Q: Which surface of this cysteine hydrolase does the nanobody cover?

Target: MKEALLVIDVQKIYTESDSNLFCVGNDKTIENINKLIDNFTKRNELIIMVRHMHKKDGSDLGRMFDFAGESEDFNFKEDSNEVKYAENLKRPKNVIEITKNRYSAFKNTDLDRILKKHKVKKVVICGFMTNFCCESTAREAHDMDYFVDFIIDATGCPDLPSLTQNQIKKVVSETLANGWAVILTTDEYIKQKRGEACH

Starting nanobody: QVQLQESGGGLVQAGGSLRLSCAASGITISRFYLAWYRQTPGKQRERIAIIRFSGTEHYVDSVKGRFTISRDDAKNTMYLQMNSLIPEDTAVYYCNLLRVFFSPTRSFWGRGTQVTVSS

Predicted structure:
Amino acid sequence: MKEALLVIDVQKIYTESDSNLFCVGNDKTIENINKLIDNFTKRNELIIMVRHMHKKDGSDLGRMFDFAGESEDFNFKEDSNEVKYAENLKRPKNVIEITKNRYSAFKNTDLDRILKKHKVKKVVICGFMTNFCCESTAREAHDMDYFVDFIIDATGCPDLPSLTQNQIKKVVSETLANGWAVILTTDEYIKQKRGEACH
Amino acid sequence: QVQLQESGGGLVQAGGSLRLSCAASGITISRFYLAWYRQTPGKQRERIAIIRFSGTEHYVDSVKGRFTISRDDAKNTMYLQMNSLIPEDTAVYYCNLLRVFFSPTRSFWGRGTQVTVSS
Repeated sequence: MKEALLVIDVQKIYTESDSNLFCVGNDKTIENINKLIDNFTKRNELIIMVRHMHKKDGSDLGRMFDFAGESEDFNFKEDSNEVKYAENLKRPKNVIEITKNRYSAFKNTDLDRILKKHKVKKVVICGFMTNFCCESTAREAHDMDYFVDFIIDATGCPDLPSLTQNQIKKVVSETLANGWAVILTTDEYIKQKRGEACH
Repeated sequence: QVQLQESGGGLVQAGGSLRLSCAASGITISRFYLAWYRQTPGKQRERIAIIRFSGTEHYVDSVKGRFTISRDDAKNTMYLQMNSLIPEDTAVYYCNLLRVFFSPTRSFWGRGTQVTVSS
């Protein structure tokens, strides 16, 4: 089965300690993402790097930052430091890059067309944030008839007011596992592929 | 209806300490990241400290090691402990509540409290 790794939004907004979306544990999350990148590179399978970005004038926001109709400002501006890839993210040569302006990496992008062109049947999801762009992309991929592997320890998110990152991951993984995706750790995914590579 | 009230400012000698407080009413601070800003005349407000839901803190270099932000969600109050003050710390200090993620990036501001550090 042909697979693509979707490396979702591994950007400085999640890794820099002064950032409003700083994710505790992001260095370990990116270490796991880099293991997946190495695995896909070694197997010569498709890697797609995704970045979230908005135009400076906010003309592409839609309801992003505005679901209550009260937006005063927004993040991910196209020329900001926060939209750059994280410093410790591996970036193989000749990867496919996609820029998005919604939660799902499919919305208003070439992602589906690219996956179809390469005859991809399964997407493997990692990146930021577990319960936002990663989850939205997983749910849409399922609804577009892709198989989905969701690599839970290769995702990350900040706490919500009353829920820790671990609690968020538990809810996301249990919900997705019961209708949308296969939930794996990084090591479980890699071990699975070593068994499949016996040919 | 939402009010943030800073207190604890004033005149202090260099090397001294102050503790700023910010009491919130009409809003629950536990749902926000909390920040302190300062402003000197003729300059833009500068965010000097932030504390997040998990208690993760960040400080600008000019105050790191001297200032400590904290939150007491039960008292609906945030604090800034300011130690080893220098004349360059003279400014109006503002508390700030930030709603983050992809909700409206709306801020709530206090009215400010003057801190003056004499040499």

A: Mostly loops, around target residues 17–22, 64–76 and 158–161, plus M129 and F132. Numbering is sequential along each chain, not by an antibody scheme, and mutations are always the binder's. All structures and outcomes here are computed predictions, with no binding measured.

Q: Binder I50, in CDR2, grazes target N20. True or false: I50V would boost predicted affinity.

A: False; it stays about level. Valine makes no steady contact, so that touch seems dispensable.

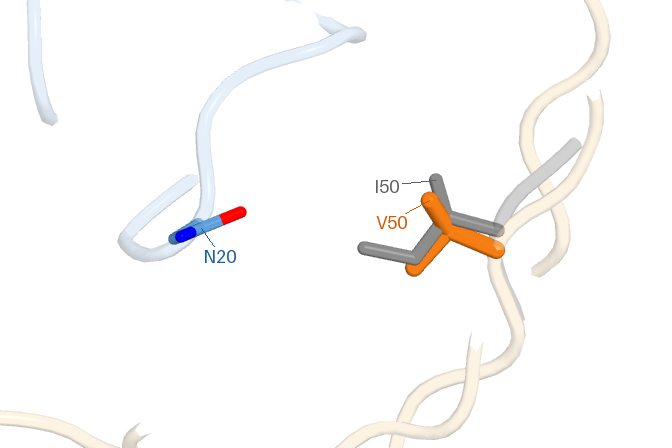
I50V beside target N20, with the old side chain gray, the new one orange and target residues blue. These views use one predicted model apiece and draw its polar contacts as dashes; some don't hold up in repeat predictions, and the text doesn't count them.

Q: In CDR3, R106 forms a salt bridge with target E70 and rests against E72. Where does R106H land relative to the incumbent, the best design so far?

A: On par in the predictions. Histidine hydrogen-bonds to the target's E70 backbone, and new contacts from binder P104 and T105 may offset the lost bridge.

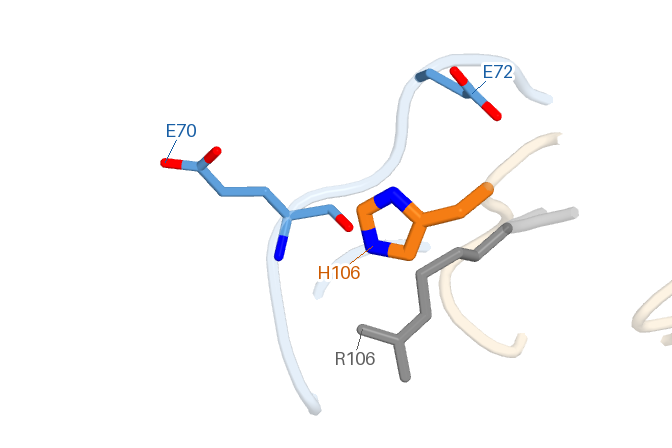
R106H with target E70 and E72.

Q: CDR3's S103 lies against target F67. Does S103V improve the fit?

A: Yes, predicted binding improves, making this the incumbent. Valine keeps that contact, probably suiting the aromatic ring better than polar serine, and binder T105 gains a backbone hydrogen bond with target E72.

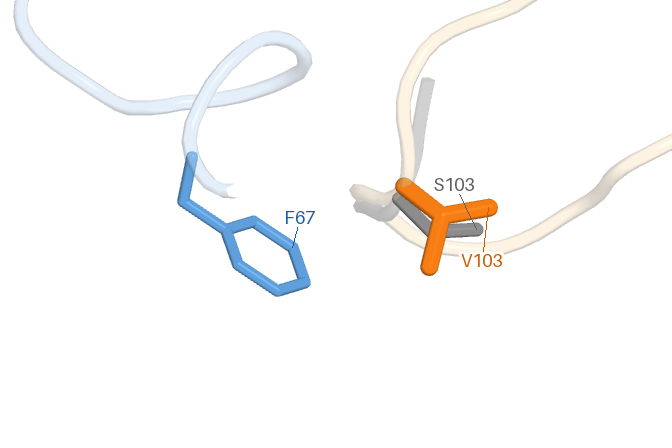
S103V with target F67.

Q: In CDR2, F53 covers target D159, L160 and P161, and S54 hydrogen-bonds to D159; R106 now bonds to the target's E70 backbone. Would F53I+S54R+R106Q raise predicted affinity?

A: No, it falls sharply. No reliable binding pose emerges, and the blame cannot be divided among the three.

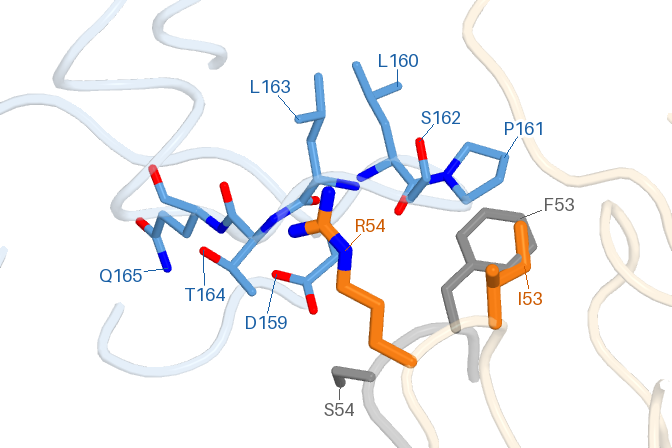
F53I and S54R laid onto the earlier pose, near target D159 through Q165.

Q: CDR2's R52 hydrogen-bonds to the backbone of target S17 and S19 and leans on F22. Where does R52E land?

A: Far below the incumbent, with no dependable predicted pose. Glutamate is shorter, cannot donate those hydrogen bonds and may be repelled by target D18.

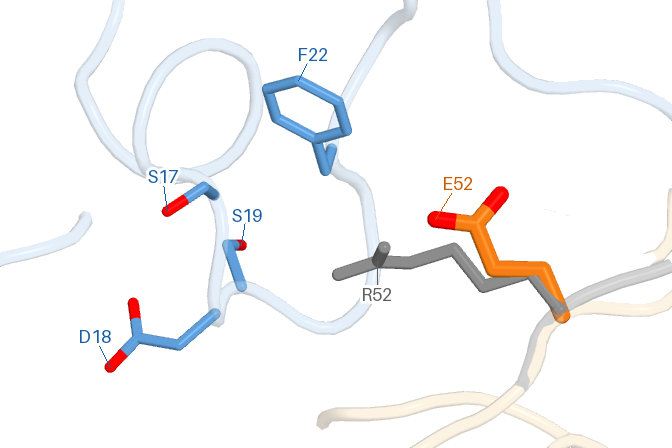
R52E laid onto the earlier pose, with target S17, D18, S19 and F22.

Q: Besides R52's contacts, V103 touches target F67, and CDR3's T105 hydrogen-bonds along target S71 to D73. Does R52N+V103T+T105V improve complementarity?

A: No, predicted binding is much worse, and the pose is uncertain. Losing arginine is a plausible cause, though it isn't isolated here.

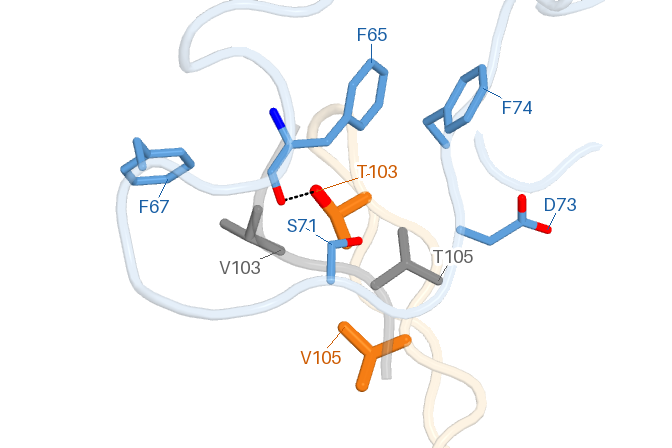
V103T and T105V with target F65, F67, S71, D73 and F74.

Q: CDR3's F102 nestles among target M64, F65, F76, Y103, M129 and F132. True or false: I50A+R52N+F102V, which also alters the contacts at target N20 and S17, would boost predicted affinity.

A: False; it plunges, leaving no convincing pose. Two well-connected side chains go at once, and either loss might suffice.

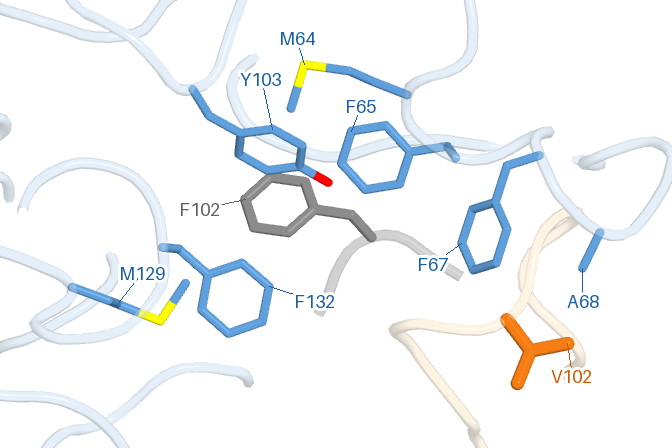
F102V laid onto the earlier pose, near target M64, F65, Y103, M129 and F132.

Q: V103 sits against target F67. Where does V103I land?

A: Below the incumbent in predicted binding. Isoleucine still touches F67, so the contacts don't explain the drop; perhaps space is tight.

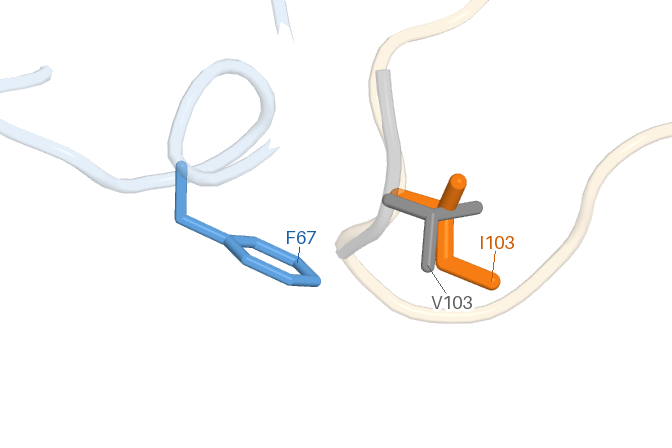
V103I with target F67.

Q: Does F102T alone improve the fit where F102 meets the target's aromatics and methionines?

A: No, predicted binding worsens greatly, with no trustworthy pose. A small polar side chain presumably cannot fill that hydrophobic pocket.

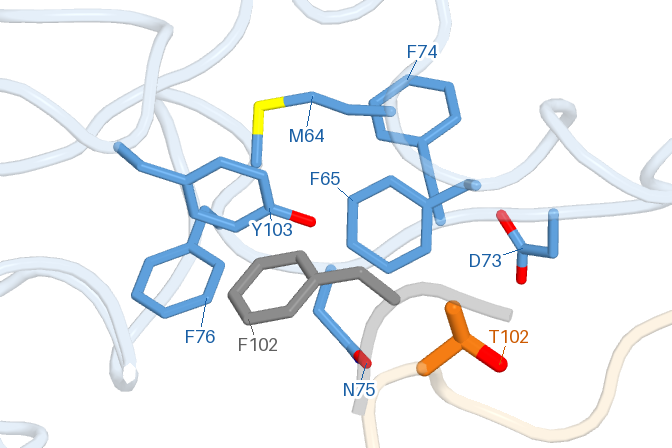
F102T laid onto the earlier pose, near target M64, F65, F76 and Y103.

Q: CDR3's P104 touches target F65, D66, A68, G69 and S71. True or false: P104A would boost predicted affinity.

A: True, and it becomes the incumbent. Alanine keeps only F65, while binder F101 shifts from target L21 toward F67 and A68. Binder V100 gains target L21, and binder Y33 and R47 each lose a contact with target N20. Removing proline's constraint may let the loop settle better.

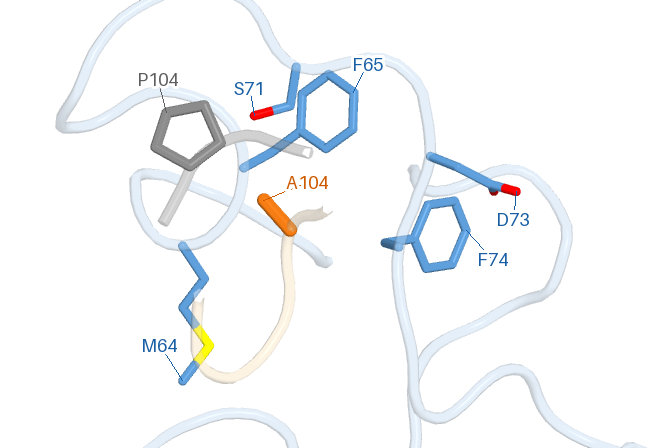
P104A with target M64, F65, S71, D73 and F74, the old binder laid onto the new pose.

Q: T105 now pairs its backbone with target E72 and D73. Where does T105E land?

A: On par in the predictions, so it isn't kept. Glutamate preserves the pairing and adds hydrogen bonds to target N20 and N75, while binder Y33 and R47 regain their N20 contacts. More contacts need not mean a better design.

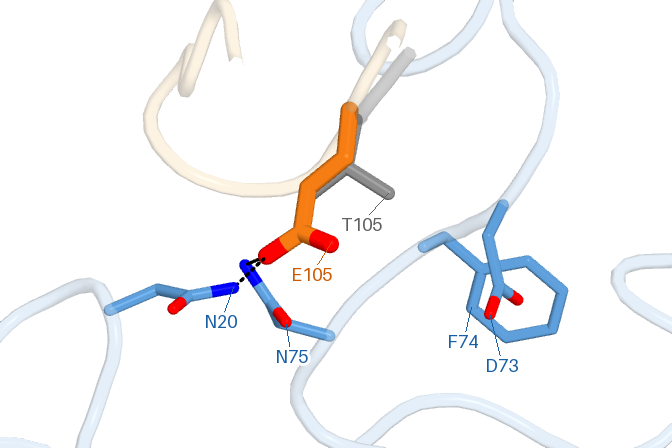
T105E with target N20, D73, F74 and N75.

Q: S54 bonds to target D159, CDR3's F101 touches target F67 and A68, and T105 has that backbone pairing. Does S54Q+F101N+T105E improve complementarity?

A: Yes, predicted binding improves, and all three carry forward. Glutamine lies against target D159, L163 and T164 and hydrogen-bonds to the P161 backbone. Asparagine retains F67, and glutamate again reaches N20 and N75. Since T105E alone was neutral, the gain probably needs at least one of the others.

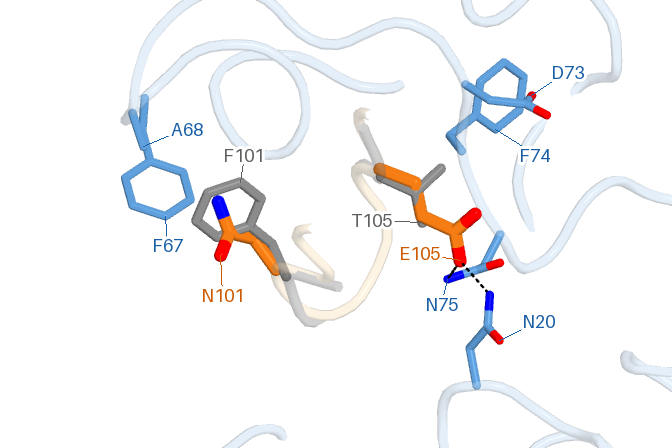
F101N and T105E with target N20, F67, A68 and D73 through N75.

Q: CDR3's L98 only brushes target N20. True or false: L98S would boost predicted affinity.

A: False; it drops steeply. Serine makes no steady contact, and binder R99 loses its hydrogen bond to target S71. Such small changes hardly explain the drop; leucine may support the loop's shape.

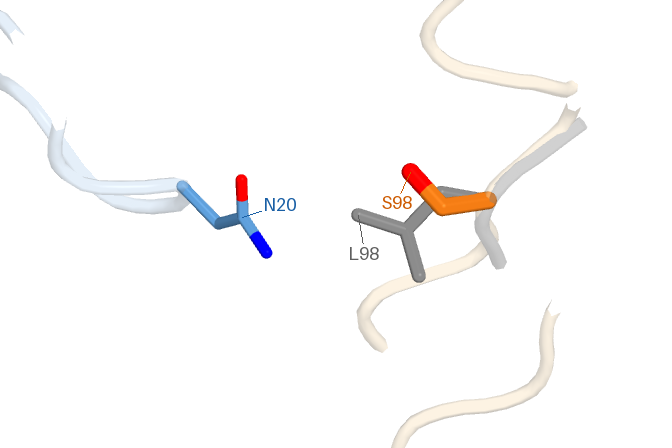
L98S with target N20.

Q: F102 now contacts target H52, M64, F76, Y103, M129, F132 and C133. Where does F102D land?

A: Below the incumbent in the predictions. Aspartate keeps a backbone bond to target N75 but rests only against M129 and F132. It likely underfills the pocket and puts charge in greasy surroundings.

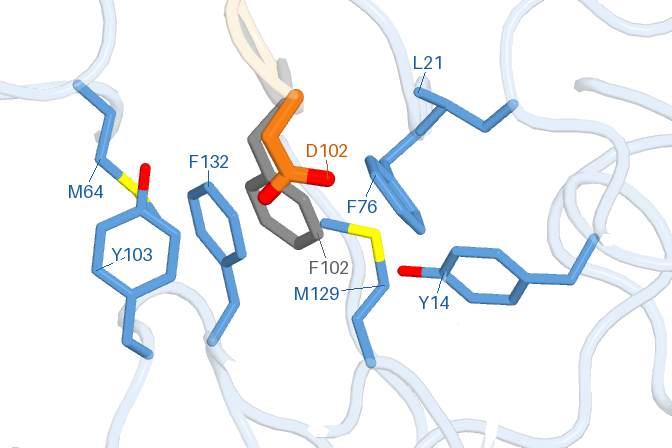
F102D with target Y14, L21, M64, F76, Y103, M129 and F132.

Q: F53 still covers target D159 to P161. Does F53Y improve the fit?

A: No, predicted binding is essentially unchanged. Tyrosine covers the same residues, suggesting that the hydroxyl adds little to the ring.

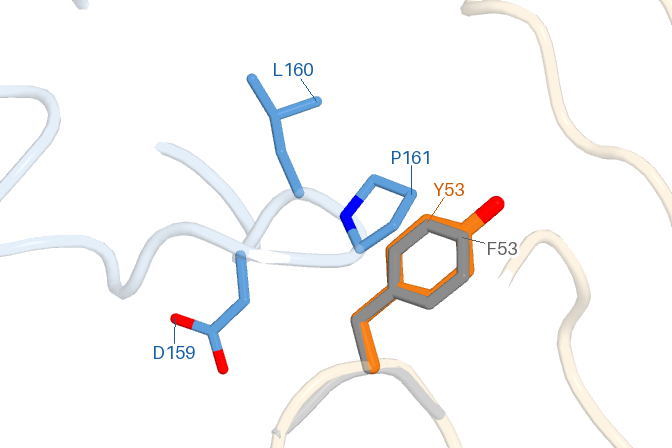
F53Y with target D159, L160 and P161.

Q: CDR1's S30 skims target P161, R52 holds target S17, S19 and F22, and E105 bonds to target N20 and N75. True or false: S30A+R52Y+E105R would boost predicted affinity.

A: False; it goes down. Alanine still skims P161, and tyrosine keeps the bonds to S17 and S19 but loses F22. Arginine gains a salt bridge with target D73 but loses N20, where binder Y33 and R47 also shed contacts. Those losses may outweigh the bridge, though no single mutation can be blamed.

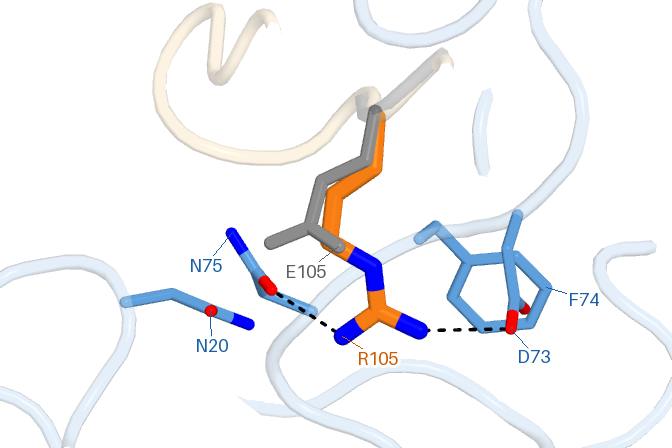
E105R with target N20, D73, F74 and N75.

Q: Where does S30V land, given S30's faint contact with target P161?

A: On par in the predictions, so the incumbent stays. Valine is just as distant, probably too peripheral to matter.

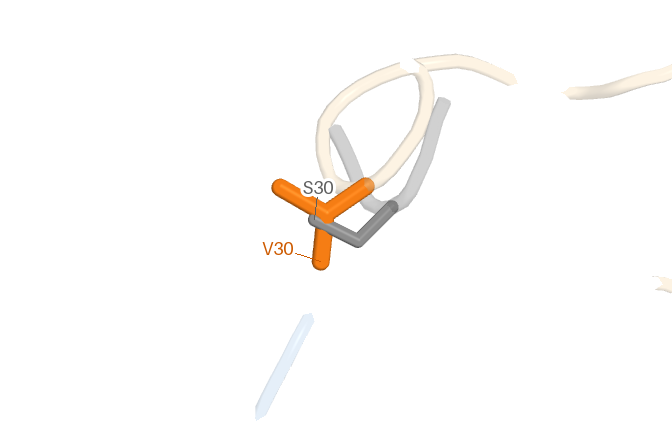
S30V, with no target residue close enough to be drawn.

Q: Which design is best overall?

A: The one carrying S54Q+F101N+S103V+P104A+T105E, predicted to bind far better than the start, with a confidently modelled interface.

Its sequence: QVQLQESGGGLVQAGGSLRLSCAASGITISRFYLAWYRQTPGKQRERIAIIRFQGTEHYVDSVKGRFTISRDDAKNTMYLQMNSLIPEDTAVYYCNLLRVNFVAERSFWGRGTQVTVSS

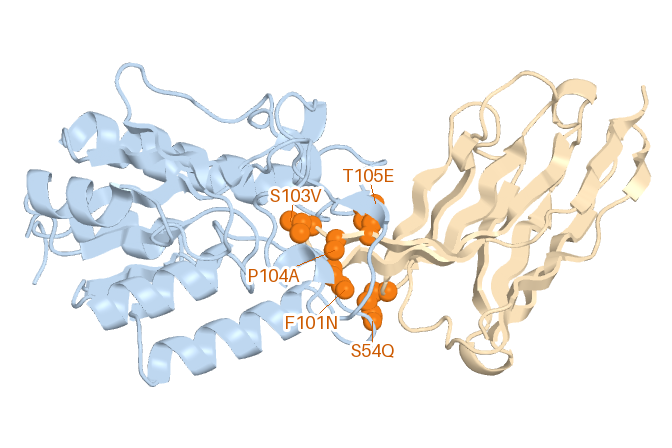
The final complex, target pale blue and binder pale orange, with side chains that differ from the start as orange spheres.

Q: What does this target want from a binder?

A: The predictions favor phenylalanine at binder position 102 in the hydrophobic pocket, arginine at 52 against the target's S17 and S19 backbone, and leucine at 98 despite its scant contact. They prefer valine at 103, ultimately against target H54, M64 and F76, and alanine over proline at 104, with CDR3's backbone bonding along target E72, D73 and N75.

Either phenylalanine or tyrosine suits binder position 53. Q54, N101 and E105 are favored as a set, while the single mutations tried at 30, 50 and 106 make little difference. The predictions argue against small polar or charged residues at 102, glutamate at 52, serine at 98 and isoleucine at 103.